# Reshaping a minibinder against a thioredoxin domain

The starting design is a helical minibinder of 86 residues that finds no well-defined position on its target, a thioredoxin domain-containing protein from Pseudomonadota. Nothing here is measured: all structures and outcomes are computed predictions.

Target sequence, possibly one domain of the protein: MAALLAGGLPLAGQAQFRLQRWPAGTPAPALPPTDIQGGEHHLAALRGRVVLVNFWATWCGPCKEEMPTLQTLAELEGERIAVLAVNSRERPATVRRYLAATQLKLPVLLDPRGEATRAWQIEAFPTTILIDTSGQPRQVVTGAVDWTGQDAARWIDALGGRRA

Starting binder: GIEELEEFINEQFPMDEEDKKLFKEMIESMYEQFDKKDLKEYIDKALEKVKKKVKEFESPQDLFGDLYMAVLEMHLKKEKKKKKKQ

Predicted complex (target, then binder):
Amino acid sequence: MAALLAGGLPLAGQAQFRLQRWPAGTPAPALPPTDIQGGEHHLAALRGRVVLVNFWATWCGPCKEEMPTLQTLAELEGERIAVLAVNSRERPATVRRYLAATQLKLPVLLDPRGEATRAWQIEAFPTTILIDTSGQPRQVVTGAVDWTGQDAARWIDALGGRRA
Amino acid sequence: GIEELEEFINEQFPMDEEDKKLFKEMIESMYEQFDKKDLKEYIDKALEKVKKKVKEFESPQDLFGDLYMAVLEMHLKKEKKKKKKQ
Repeated sequence: MAALLAGGLPLAGQAQFRLQRWPAGTPAPALPPTDIQGGEHHLAALRGRVVLVNFWATWCGPCKEEMPTLQTLAELEGERIAVLAVNSRERPATVRRYLAATQLKLPVLLDPRGEATRAWQIEAFPTTILIDTSGQPRQVVTGAVDWTGQDAARWIDALGGRRA
Repeated sequence: GIEELEEFINEQFPMDEEDKKLFKEMIESMYEQFDKKDLKEYIDKALEKVKKKVKEFESPQDLFGDLYMAVLEMHLKKEKKKKKKQ
């Protein structure tokens, strides 16, 4: 059992987030069909998993802070969850430069014209939509989060993903 | 600096209210990520690089991404130098 390290913990900036419900009965809008590596992502094929759809931009500092925690979550949870990182309104070349500089390994979907950003009603970055195992969006999380922390675990568990 | 950057963007692409909001968010993000001492130099140098590529941009947001990447790349290079000297 790991002991808490009072006074010795790194005091990184605390994330501030807002949790809201997705409008009841409103189905998920379409996602961009392919990721930047050519993989296809259809929400129907992800049924049975909790899906996190993260909207971000390269210039967004809070996005940069949380993205490693999303990647860690995806690696730890395996088949239980899926994480899709939707880049909002940036050129593919800019996004490729960012990925080369940061070594992000999540599936990155490109939304250069902002069609998905608008359809999903994204007004700030980062915003993460939590989708339950039936494919229904349930929660909207605005602002940066430690996705390996207890708040994220509670949200994901409430959506029916099997704990590892 | 920031004033010169904003003037350049408006000359090339009139910013609507959404563009202005995103510009402000980008600037605030830079102040949170980078030392104020370094940021002015980064922005000035990044602006010069972006001016050379201005014909590739179709909107202010295209420019925001390229500007930010130039600033980030300069910061990462500076951080690597600090680690070698330590």

Each mutant carries one or more swaps in the binder, and is both built from and compared with the best design so far.

## 1. Q61→H

Q61 lies in helix 4, with no assignable contacts in the unplaced starting design. The swap is predicted to be highly beneficial and is kept. H61 rests against target R89, and its flat ring may offer the arginine a surface that helps settle the binder.

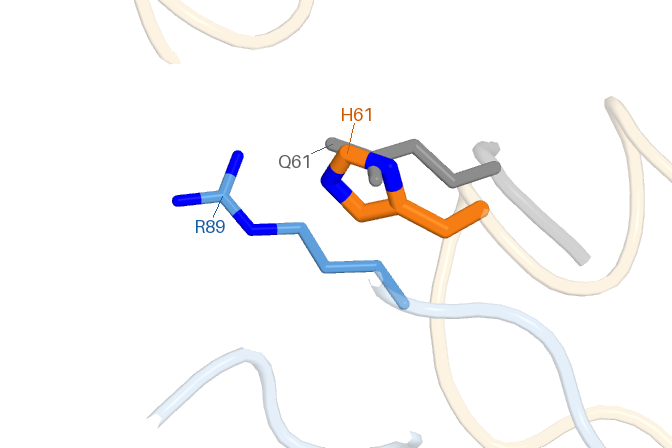
Q61→H beside target R89, with the old side chain gray, the new one orange and target residues blue. Dashes in these pictures mark polar contacts in a single prediction; the discussion ignores those that don't recur across predictions.

## 2. D62→Q

Next along helix 4, D62 lies against target R91. With glutamine the modelled interface improves greatly, and the swap carries forward. Q62 contacts target E90 and R91 and hydrogen-bonds to the backbone of target P112, while binder S29 and Q33 lose contacts with target W59 and G61, respectively. A neutral amide probably suits a site beside acidic E90, and unlike aspartate it can donate a hydrogen bond.

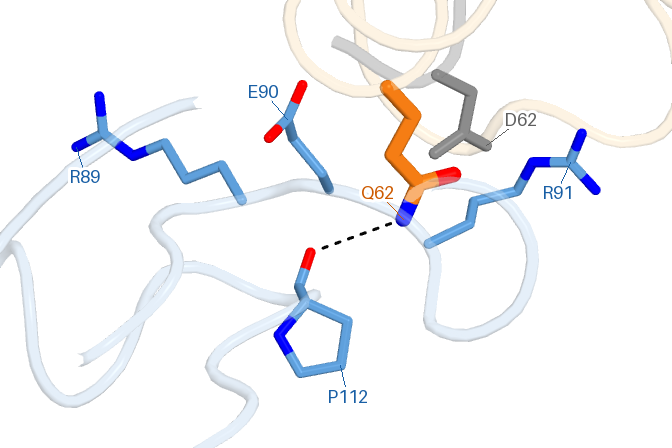
D62→Q with target R89, E90, R91 and P112.

## 3. Y68→N

Y68, in helix 4, leans on target T58 and W59. The mutant is predicted to bind more weakly, so tyrosine stays. N68 still touches W59 and hydrogen-bonds to the T58 backbone, but this apparently cannot replace a broad aromatic ring.

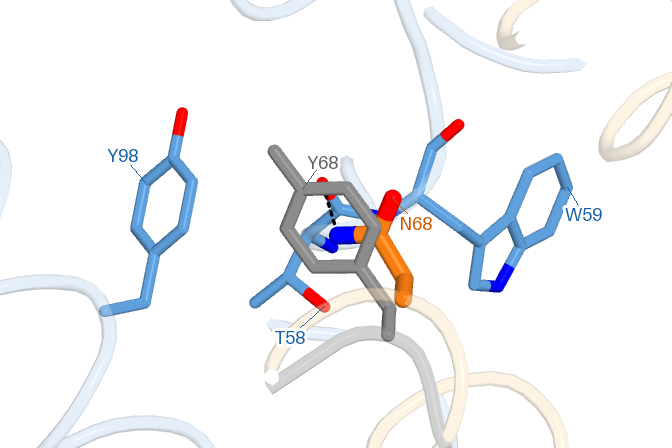
Y68→N with target T58, W59 and Y98.

## 4. D66→A

From helix 4, D66 forms salt bridges with target R91 and R97 and a hydrogen bond with target T94. Alanine is predicted to be severely damaging and is dropped. The binder can no longer be placed reliably, which suggests that the carboxylate anchors it to these arginines.

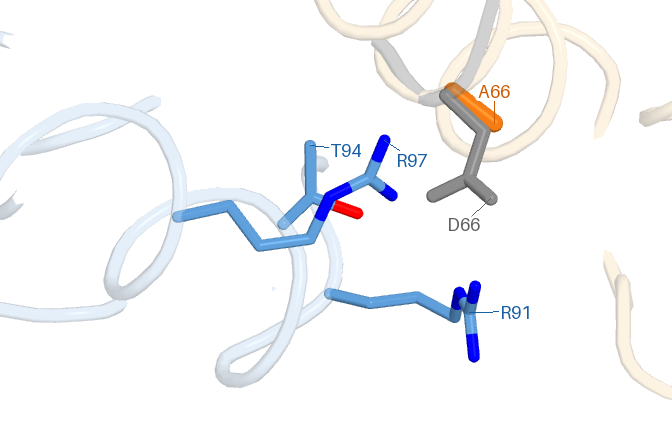
D66→A laid onto the earlier design's pose, with target R91, T94 and R97.

## 5. L22→P

L22, in helix 2, sits against target W59 and F125. Proline is expected to hurt and is not kept. P22 touches only W59, and binder L72 parts from target Y98. Proline reaches less far and lacks a backbone NH, so it probably both covers less surface and strains the helix.

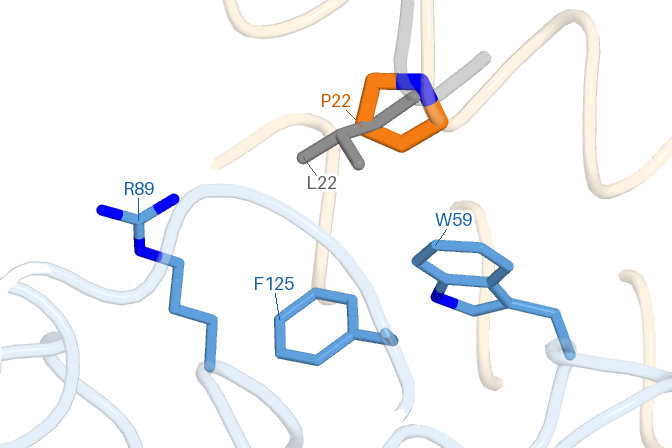
L22→P with target W59, R89 and F125.

## 6. Y68→E

The tyrosine resting on target T58 and W59 now becomes an acid. The modelled interface deteriorates sharply, and Y68 remains. E68 touches W59 and forms a salt bridge with target K64, but leaves T58. Elsewhere, binder Q33 and F64 gain contacts, L72 loses target Y98, and binder E32 approaches the like-charged target E65. As with asparagine, a new polar bond seems a poor trade for the ring.

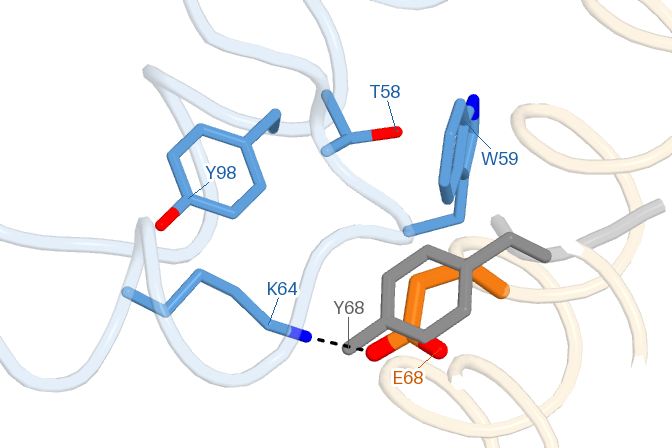
Y68→E with target T58, W59, K64 and Y98.

## 7. F64→I and D66→L

In helix 4, F64 grazes target W59, while D66 holds target R91, T94 and R97. The pair is predicted to be strongly deleterious, and neither swap is kept. No dependable placement emerges. Given the alanine mutant, losing the carboxylate could be explanation enough; the effect of I64 cannot be separated out.

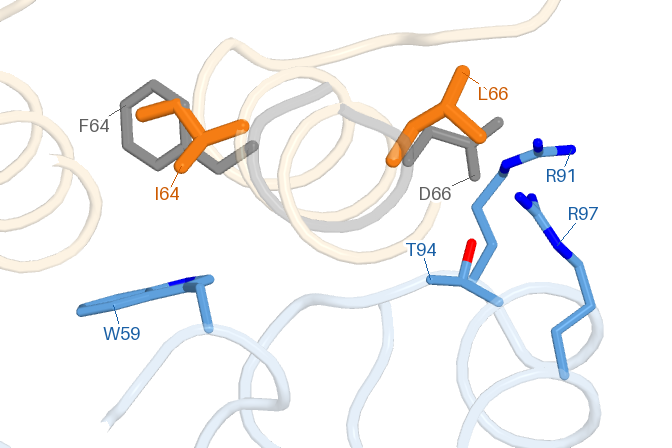
F64→I and D66→L laid onto the earlier design's pose, with target W59, R91, T94 and R97.

## 8. L22→F

The helix 2 leucine touching target W59 and F125 becomes aromatic. This mutant is predicted to bind more tightly and becomes the best design so far. F22 keeps those partners and adds target A124, while binder K21 hydrogen-bonds to the backbone of target E123. The larger side chain likely fills this hydrophobic patch better than leucine or proline.

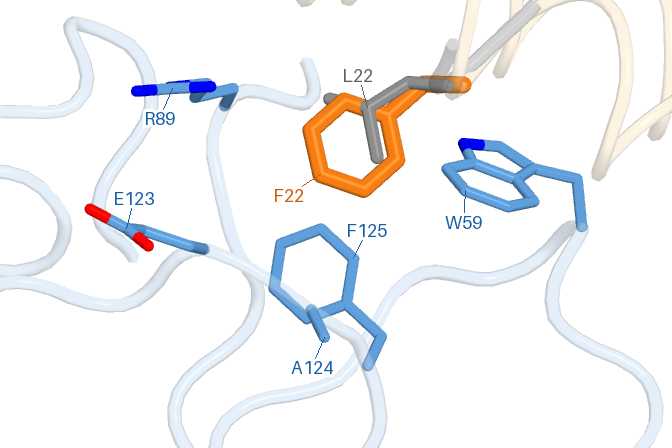
L22→F with target W59, R89, E123, A124 and F125.

## 9. Q62→N

Q62 contacts target E90, R91 and the P112 backbone. Shortening it is predicted to be neutral, and glutamine is retained. N62 stays against R91 and hydrogen-bonds to the backbone of target R89. Either amide, it seems, can find a backbone partner here.

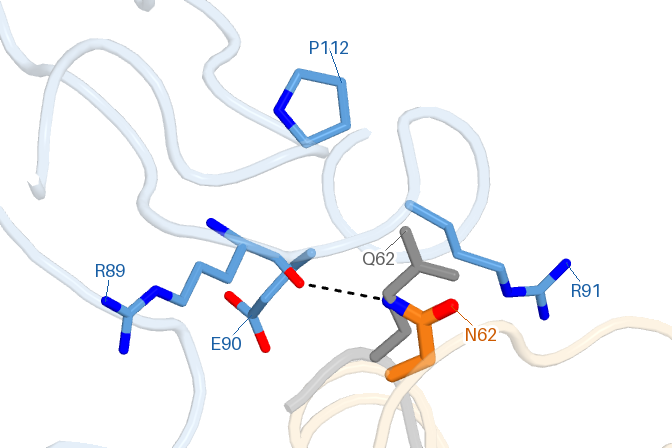
Q62→N with target R89, E90, R91 and P112.

## 10. H61→N

H61 lies against target R89. Asparagine is expected to hurt badly, so histidine stays. N61 still meets R89, but binder F22 loses target A124, and binder Q62 loses target E90 and P112. The ring may help seat the binder so that these other contacts can form.

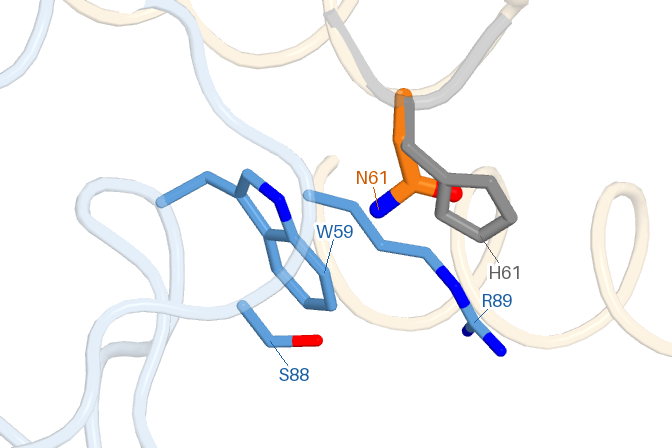
H61→N with target W59, S88 and R89.

## 11. M26→I

M26, in helix 2, presses on target W59. The mutant is predicted to bind much more weakly and is set aside. I26 also touches W59, and binder S29 and Q33 gain hydrogen bonds, but K21 and F22 lose target E123 and A124, respectively. Perhaps branched isoleucine cannot mould itself to the tryptophan as flexible methionine does, and shifts the helix.

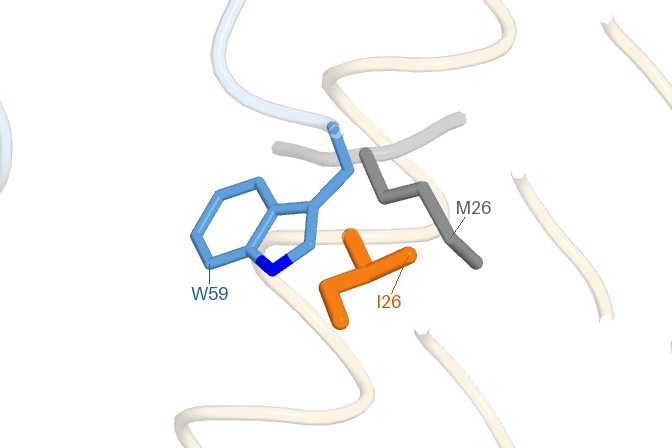
M26→I with target W59.

## 12. D66→S

A small polar residue replaces the aspartate that engages target R91, T94 and R97. The modelled interface deteriorates drastically, and D66 stays. Again the binder has no trustworthy position. Serine can hydrogen-bond, so the likely missing ingredient, as with alanine and leucine, is negative charge.

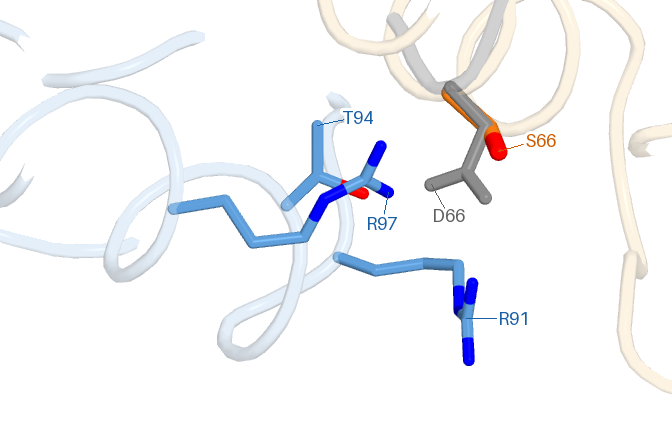
D66→S laid onto the earlier design's pose, with target R91, T94 and R97.

## 13. Q33→D and K53→I

Q33, in helix 2, only brushes target W59, G61 and K64. K53, in helix 3, holds a positive charge near target R91 and R97. Together the swaps are predicted to be advantageous, and both carry forward.

D33 forms a salt bridge with K64, and I53 just reaches R91. Binder S29 gains a hydrogen bond to the W59 backbone, and binder Y68 gains one to K64. Added attraction and relieved repulsion are both plausible causes, but neither swap is tested alone.

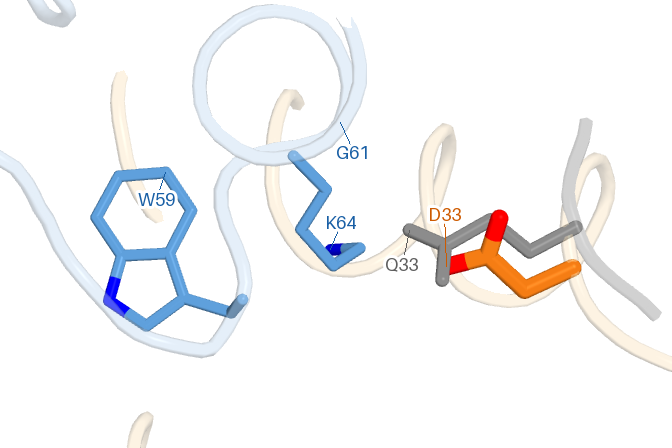
Q33→D with target W59, G61 and K64.

## 14. E25→W and H61→Q

E25, in helix 2, skims target W59, while H61 now both rests on and hydrogen-bonds to target R89. The combination is predicted to be deleterious and is discarded. W25 covers target W59, A124 and F125, and binder E18 gains a salt bridge with R89, but Q61 touches R89 without the hydrogen bond. Undoing the first swap may outweigh the new packing, though tryptophan's own effect is unknown.

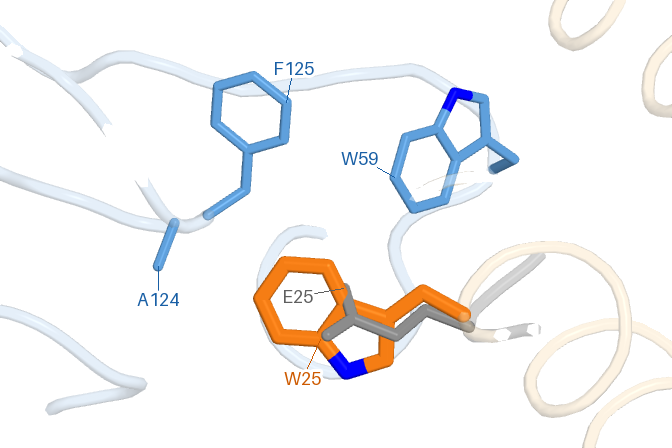
E25→W with target W59, A124 and F125.

## 15. E25→A

Now E25, with its glancing contact to target W59, changes alone. Alanine is expected to hurt, so glutamate remains. A25 sits against W59 and no contact is lost, which leaves the result unexplained by the contacts.

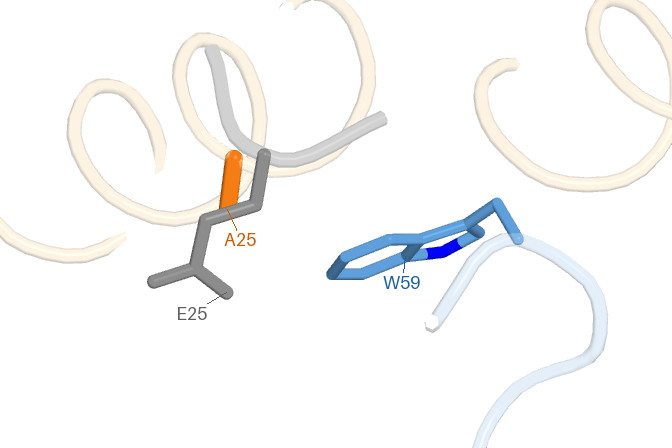
E25→A with target W59.

## 16. A70→T

A70, in helix 4, makes only faint contact with target R97. Threonine is predicted to be tolerated, without clear gain, and alanine stays. T70 hydrogen-bonds to R97, and binder M69 reaches target T58. An arginine already paired with binder D66 may gain little from another partner.

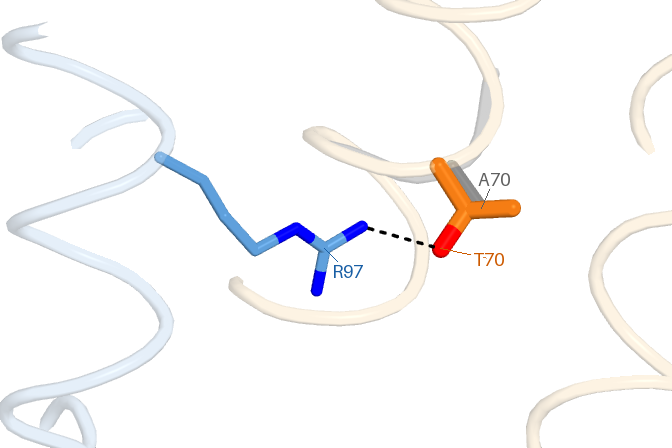
A70→T with target R97.

## What this target wants from a binder

The best design overall carries L22→F, Q33→D, K53→I, Q61→H and D62→Q. It is predicted to bind far more tightly than the start, through a confidently modelled interface.

Final binder: GIEELEEFINEQFPMDEEDKKFFKEMIESMYEDFDKKDLKEYIDKALEKVKKIVKEFESPHQLFGDLYMAVLEMHLKKEKKKKKKQ

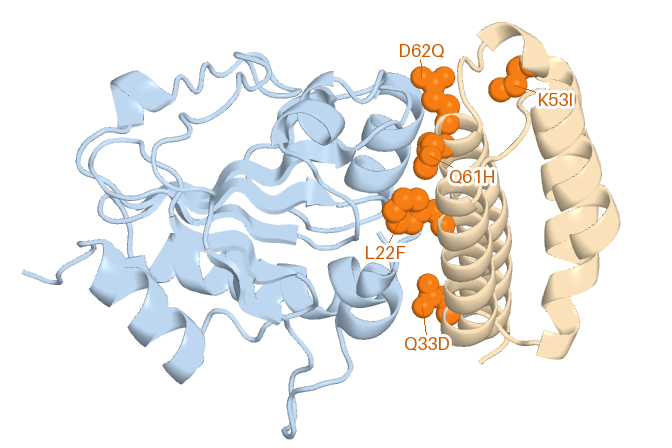
The final complex, with the target pale blue, the binder pale orange and side chains that differ from the start as orange spheres.

The predictions favor acids facing the target's basic residues. Binder D66 is the clearest case, engaging target R91, T94 and R97. Binder D33, E56, E58 and E73 pair with target K64, R91, R113 and R97, respectively, although their individual worth is untested.

Around target W59, the predictions favor large hydrophobic side chains on the binder: phenylalanine at 22, extending to target A124 and F125, flexible methionine at 26 and tyrosine at 68. Against the target's R89–R91 loop, they favor histidine at binder position 61 and a neutral amide at 62.

They argue against removing the charge at binder position 66, trading the rings at 61 or 68 for polar side chains without a ring, and placing proline at 22, alanine at 25 or isoleucine at 26. A positive charge at 53 is probably best avoided too. An extra hydrogen bond or salt bridge does not ensure a predicted gain, especially when it costs packing.